Side-chain changes in a minibinder against a bacterial MerR family transcriptional regulator

Target, a MerR family transcriptional regulator: MRGEHSIPAEIIDDSFELSLLELCRCCAVRAEVVIGMVDEGVIEPRGRSEADWRFDGLMLRRVEIALKLQRDLRINLAGAALALDLMDELARLREKLHRLGDDAC

Starting binder: SLSVEELAVIFRFVREHGEEYAGKSKEEAIAAFRRYYEENPPEEIEDEEEIERWRLLEEDILIRNPQ

Predicted complex (target, then binder):
Amino acid sequence: MRGEHSIPAEIIDDSFELSLLELCRCCAVRAEVVIGMVDEGVIEPRGRSEADWRFDGLMLRRVEIALKLQRDLRINLAGAALALDLMDELARLREKLHRLGDDAC
Amino acid sequence: SLSVEELAVIFRFVREHGEEYAGKSKEEAIAAFRRYYEENPPEEIEDEEEIERWRLLEEDILIRNPQ
């Protein structure tokens, strides 16, 4: 068996927890990148400091999306964080509306 | 899930106004975006190259996104 343990080796759901190091391995990034995302509010892990941080699968996915936004749209981290917040807000508004004002067909 | 047109509006706002709202509260940024959205509603994208870029990004962002 390879030592690769990104997602397939662990079931990702709301109950599993990753350390900072484990999250970095899953996303193939250095800790500074993840720390920056915490600082910008992209993710909010439990724990008081880097050594105690625990991340779940939703945060892992959010890191992956933020990296993709920065790379593909050439926006900085603050912009990616803002974009994610706006995506969340728009999705929540659509969920609360039974009827869409546009052509939902 | 969000359409490609809706994503385009979000990212346009971020690129045009993101620096204005850097360091501001989430509530302020969302309120500004809502006003921007009303003035700049999603429009059908006709540029084939732009559509392809958004489709590729949409697949990466929204793929395997169950309820």

Every structure and outcome described here comes from calculation, and none from a binding experiment.

1. The first design makes the change I10M in the binder and is predicted to diminish binding. In the binder's first helix, I10 rests against target A83, L86, M87 and L90. Methionine keeps three of these partners but loses A83, and binder L2 and L7 both let go of target M87. New contacts elsewhere, including a hydrogen bond from binder E19 to target N76, do not compensate. The compact, branched isoleucine probably fits this nonpolar patch better than a long, flexible chain. The starting sequence remains the baseline.

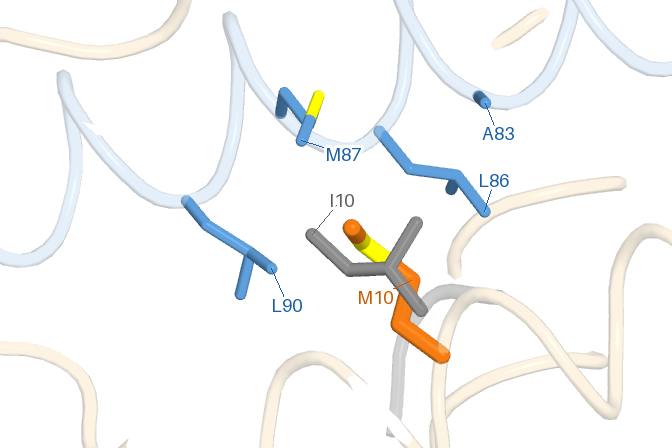
I10M beside target A83, L86, M87 and L90, with the old side chain in gray, the new one in orange and target residues in blue. Only one of the repeated predictions is pictured each time, with dashes for its possible hydrogen bonds; a bond that most other predictions lack is treated as absent in the text.

2. I63V leaves predicted binding about where it was. Binder I63, in the third helix, hydrogen-bonds to target R61 through its backbone, whereas valine only grazes R61. That bond apparently contributes little, and the change is not adopted.

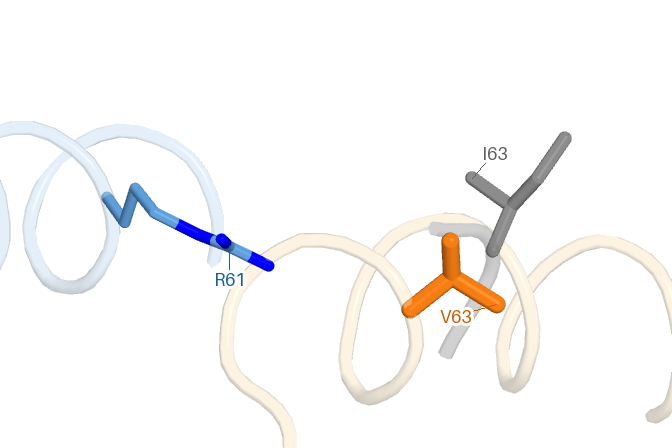
I63V near target R61.

3. The calculation favors R15V. In the first helix, binder R15 lies against target I75, a nonpolar loop residue. Valine brushes both I75 and L73, and binder L57 gains contact with target D72. A small hydrocarbon side chain may suit this greasy spot better than a long, charged one, even though it touches only lightly. This design becomes the baseline.

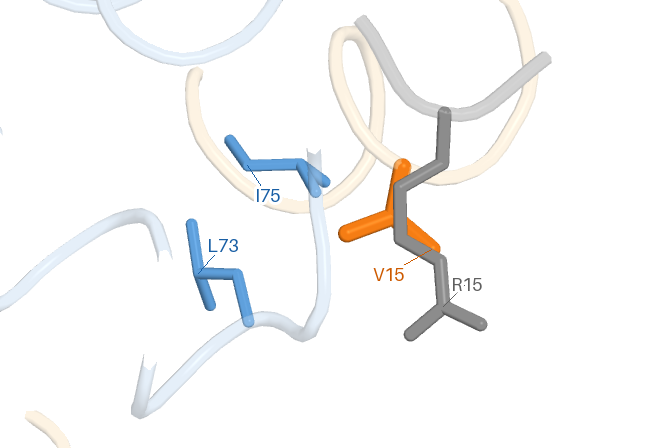
R15V next to target L73 and I75.

4. Together, I10V/F13M/K26R are expected to hurt. Binder V10 no longer reaches target M87, and M13 hardly meets target L86, which F13 covered. In the second helix, R26 preserves the salt bridge to target D85 but brings its positive charge close to target R62. Thinner packing and charge repulsion are both plausible costs, and this design cannot separate them. All three changes are dropped.

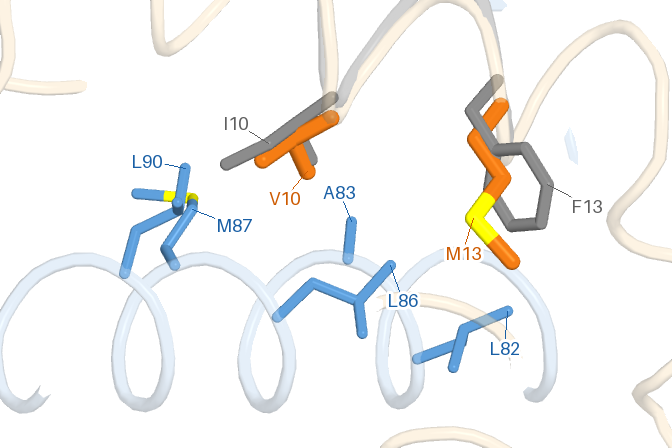
I10V and F13M with target L82, A83, L86, M87 and L90.

5. L7F is disfavored by the calculation. Binder L7, in the first helix, touches target M87, but phenylalanine finds no lasting partner. Binder L2 also loses target M87 and A91, and binder E6 loses target L90. The larger ring seems to unsettle the packing at this end of the binder, so leucine stays.

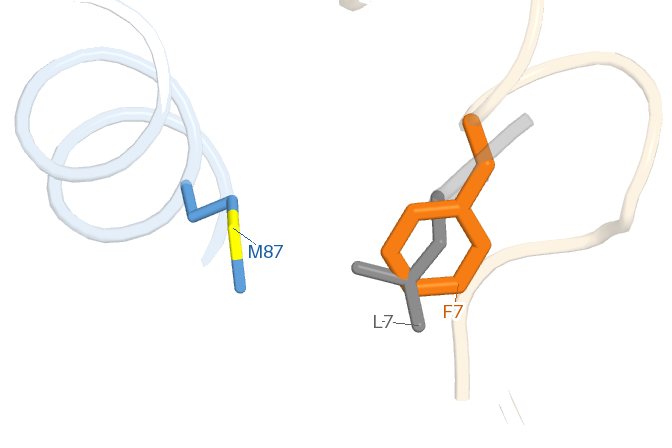
L7F beside target M87.

6. I61N is predicted to boost binding. Binder I61, in the third helix, contacts target I65 and M87, while asparagine makes no persistent contact. Its neighbors rearrange: binder W54 gains target K68 and binder L57 gains target I65, although L57 leaves target D72 and binder D60 loses its salt bridge to K68. The helix may settle more comfortably without the isoleucine, but the contacts do not clearly explain the gain. I61N joins R15V in the baseline.

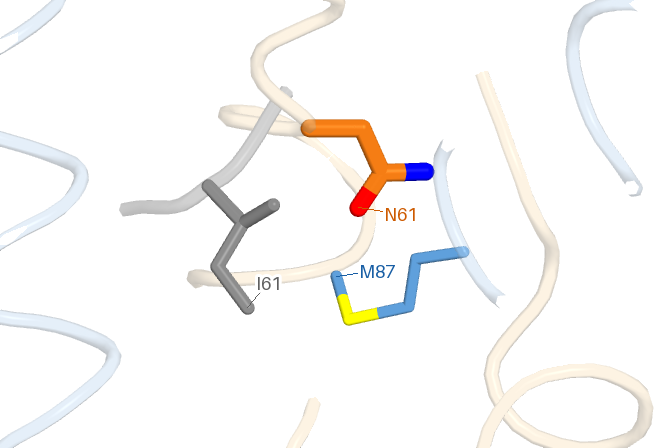
I61N and target M87, with the old binder laid onto the new pose.

7. With F11V/L56E/R64H, predicted binding falls sharply. Binder F11 reaches from the first helix across target L69, L73, A83 and M87, whereas valine touches only L73 and I75. In the third helix, E56 replaces a leucine that had no stable contact and puts a negative charge near target D72. H64 gives up the arginine's faint contacts with target R62 and D88, and the whole binder shifts. Losing the broad aromatic surface is a likely cost, but repulsion could also contribute. The baseline is unchanged.

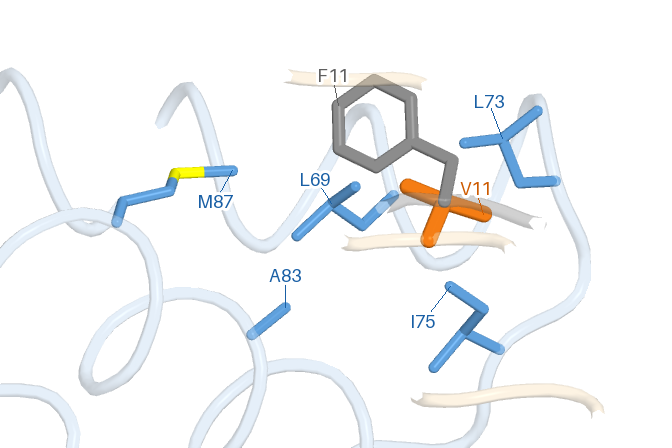
F11V among target L69, L73, I75, A83 and M87.

8. L57F makes little difference to the prediction. Binder L57 sits against target I65 and K68, and phenylalanine extends that contact to L69. Meanwhile, binder F11 loses target A83 and binder W54 loses target K68. The gain and losses may cancel, and the baseline keeps leucine.

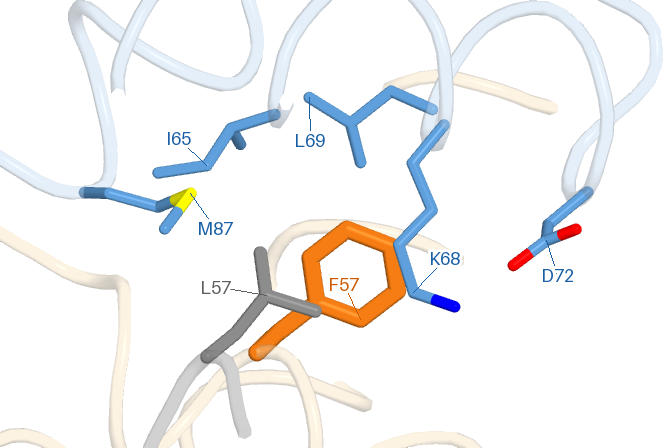
L57F with target I65, K68, L69, D72 and M87.

9. The calculation is essentially indifferent to E6D. The shorter acid in the binder's first helix keeps the salt bridge to target R94 and the contact with target L90. It packs less against R94, while binder Y37 gains a hydrogen bond to that arginine. Either acid appears able to serve here, and the baseline retains E6.

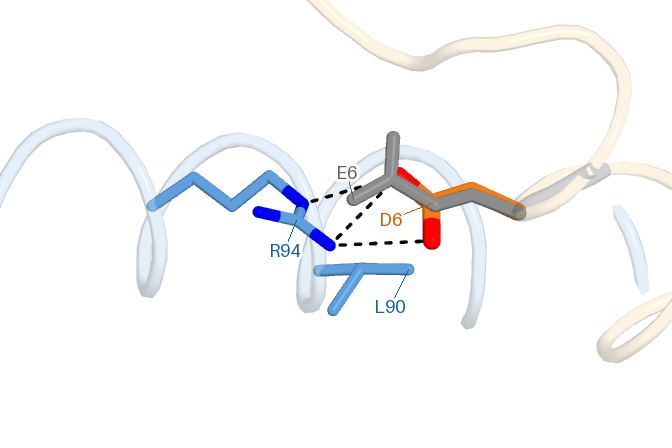
E6D beside target L90 and R94.

10. L56R is expected neither to help nor to hurt appreciably. Neither side chain holds a contact with the target, which probably explains the tolerance, and nearby contacts shuffle only modestly. The change is not kept.

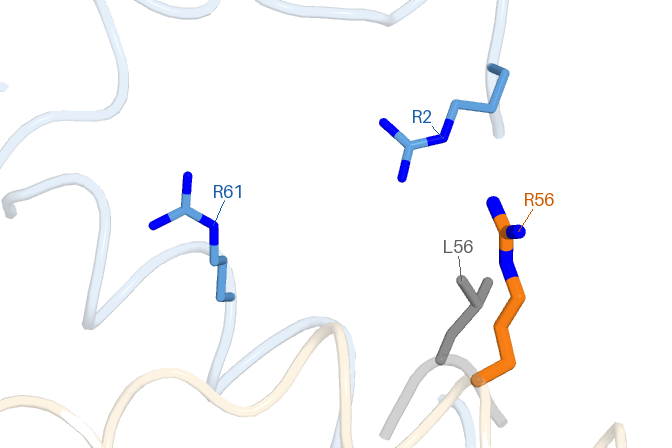
L56R with target R2 and R61.

11. K26M is predicted to diminish binding greatly. Binder K26 both lies against target D85 and forms a salt bridge with it. Methionine still touches D85 and adds target L82, but it has no charge to pair with the acid. Because this is a single change with no other contacts lost, it strongly suggests that the charge pair matters more than the extra packing. Lysine stays.

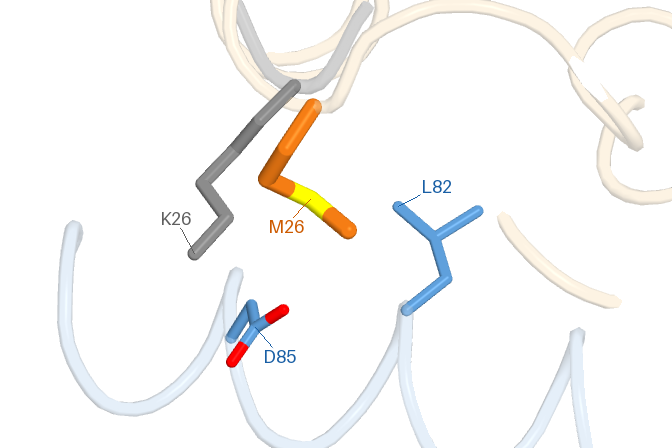
K26M next to target L82 and D85.

12. The calculation strongly disfavors E6D/F11L/L57K. Binder D6 keeps its salt bridge to target R94, but L11 holds only target L73 out of the phenylalanine's partners, and K57 loses target I65 and K68. The pose shifts, parting binder Y37 from target L90 and binder W54 from target L73. Since E6D alone is neutral, suspicion falls on the smaller side chain at 11, the charge at 57, or both. None of the changes is carried forward.

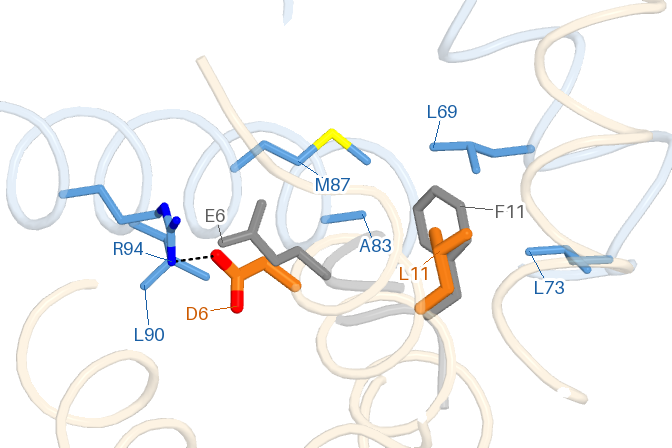
F11L and E6D with target L69, L73, A83, M87, L90 and R94.

13. S3W is expected to hurt badly. Binder S3, in the loop before the first helix, only skims target R94. With tryptophan there, the calculation cannot place the binder with confidence, so there are no reliable new contacts to explain the result. Excess bulk is one possibility. The baseline keeps serine.

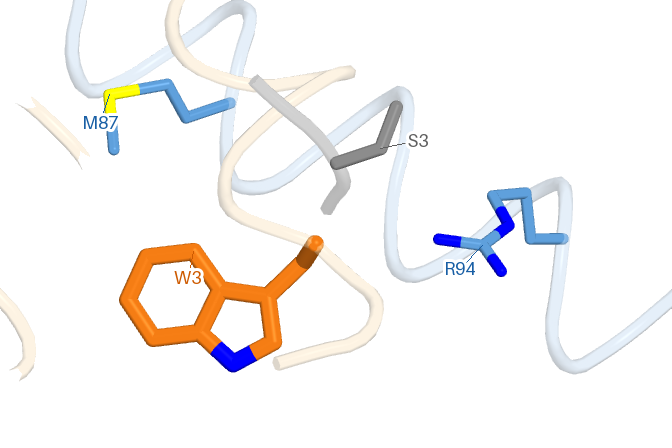
S3W near target M87 and R94, with the variant laid onto the earlier design's pose.

14. E6D/W54A/L57F is favored by the calculation. Binder W54, in the third helix, covers target K68, L69, D72 and L73, and alanine gives all of these up. F57 spans target I65, K68 and L69, while D6 keeps the salt bridge to target R94. The pose shifts, bringing binder R53 to target L73, F33 to target L90, and Y37 into a hydrogen bond with target R94. Binder I10 and F11 lose target A83, and F11 also loses target M87. E6D and L57F are each neutral alone, so removing the tryptophan may let the binder reseat around F57, but W54A is never tried by itself. All three changes enter the baseline.

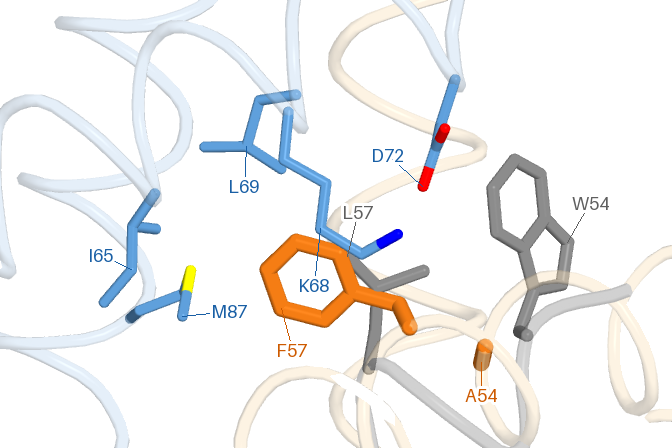
L57F and W54A with target I65, K68, L69, D72 and M87, with the old binder laid onto the new pose.

15. Predicted binding declines with L2F/P42E/I63M. In the binder's opening loop, L2 nestles against target M87, L90 and A91, whereas phenylalanine merely grazes target R94. Binder E42, in another loop, loses the proline's slight touch on R94, and position 63 stays out of steady contact. Binder F33 also parts from target L90, and Y37 loses its hydrogen bond. The lost leucine packing is a plausible cause, though it is not isolated. The baseline stands.

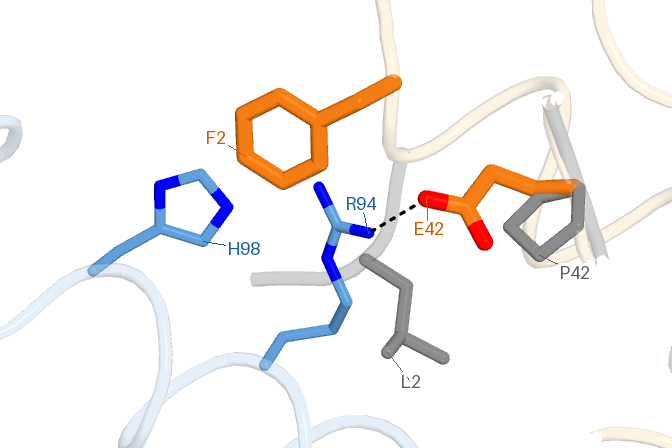
L2F and P42E near target R94 and H98, with the old binder laid onto the new pose.

16. E58H has no appreciable effect on the prediction. Neither glutamate nor histidine at this position in the binder's third helix engages the target steadily, consistent with the flat result. The change is not adopted.

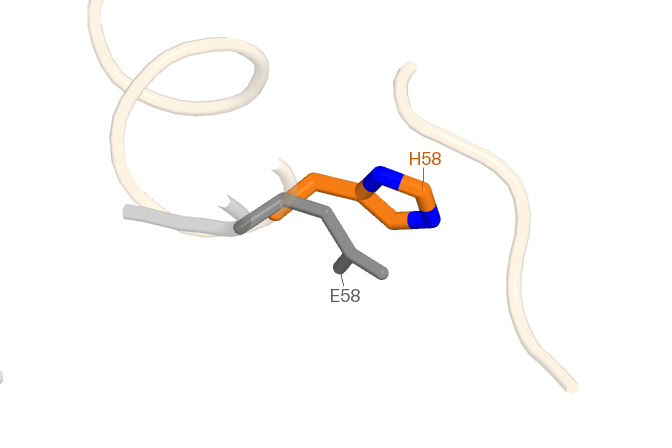
E58H, with no target residue close enough to be drawn.

The best design overall is design 14, which carries E6D/R15V/W54A/L57F/I61N. It is predicted to bind far better than the starting sequence, and its modelled interface is confident.

Final binder: SLSVEDLAVIFRFVVEHGEEYAGKSKEEAIAAFRRYYEENPPEEIEDEEEIERARLFEEDNLIRNPQ

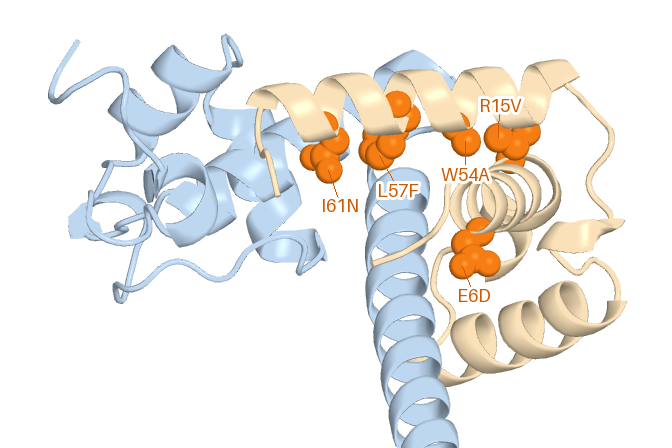
The whole final complex, with the target in pale blue, the binder in pale orange and the side chains that differ from the start as orange spheres.

The predictions favor a binder that covers the target's nonpolar helical surface with closely fitted side chains. Binder L2, L7, I10, F13 and F33 share the patch formed by target L86, M87, L90 and A91. Binder F11 and F57 lay aromatic rings over the region of target I65, L69 and L73, while the small V14 and V15 fill in around target L73, I75, G79, L82 and A83.

Charge pairs border this core. The best supported is binder K26 with target D85. An acid of either length at binder position 6 meets target R94, joined by a hydrogen bond from binder Y37. In the final model, binder D60 also pairs with target K68, and binder R64 with target E64.

The calculations argue against removing the charge at binder position 26, lengthening I10 to methionine, or adding large rings at 3 and 7. With less certainty, because the changes come in groups, they also discourage a ring at 2, smaller residues at 10 and 11, lysine at 57, and like charges near target R62 or D72. More contact is not always favored: the best design has alanine at binder position 54 and asparagine at 61, both replacing larger nonpolar residues that touched the target.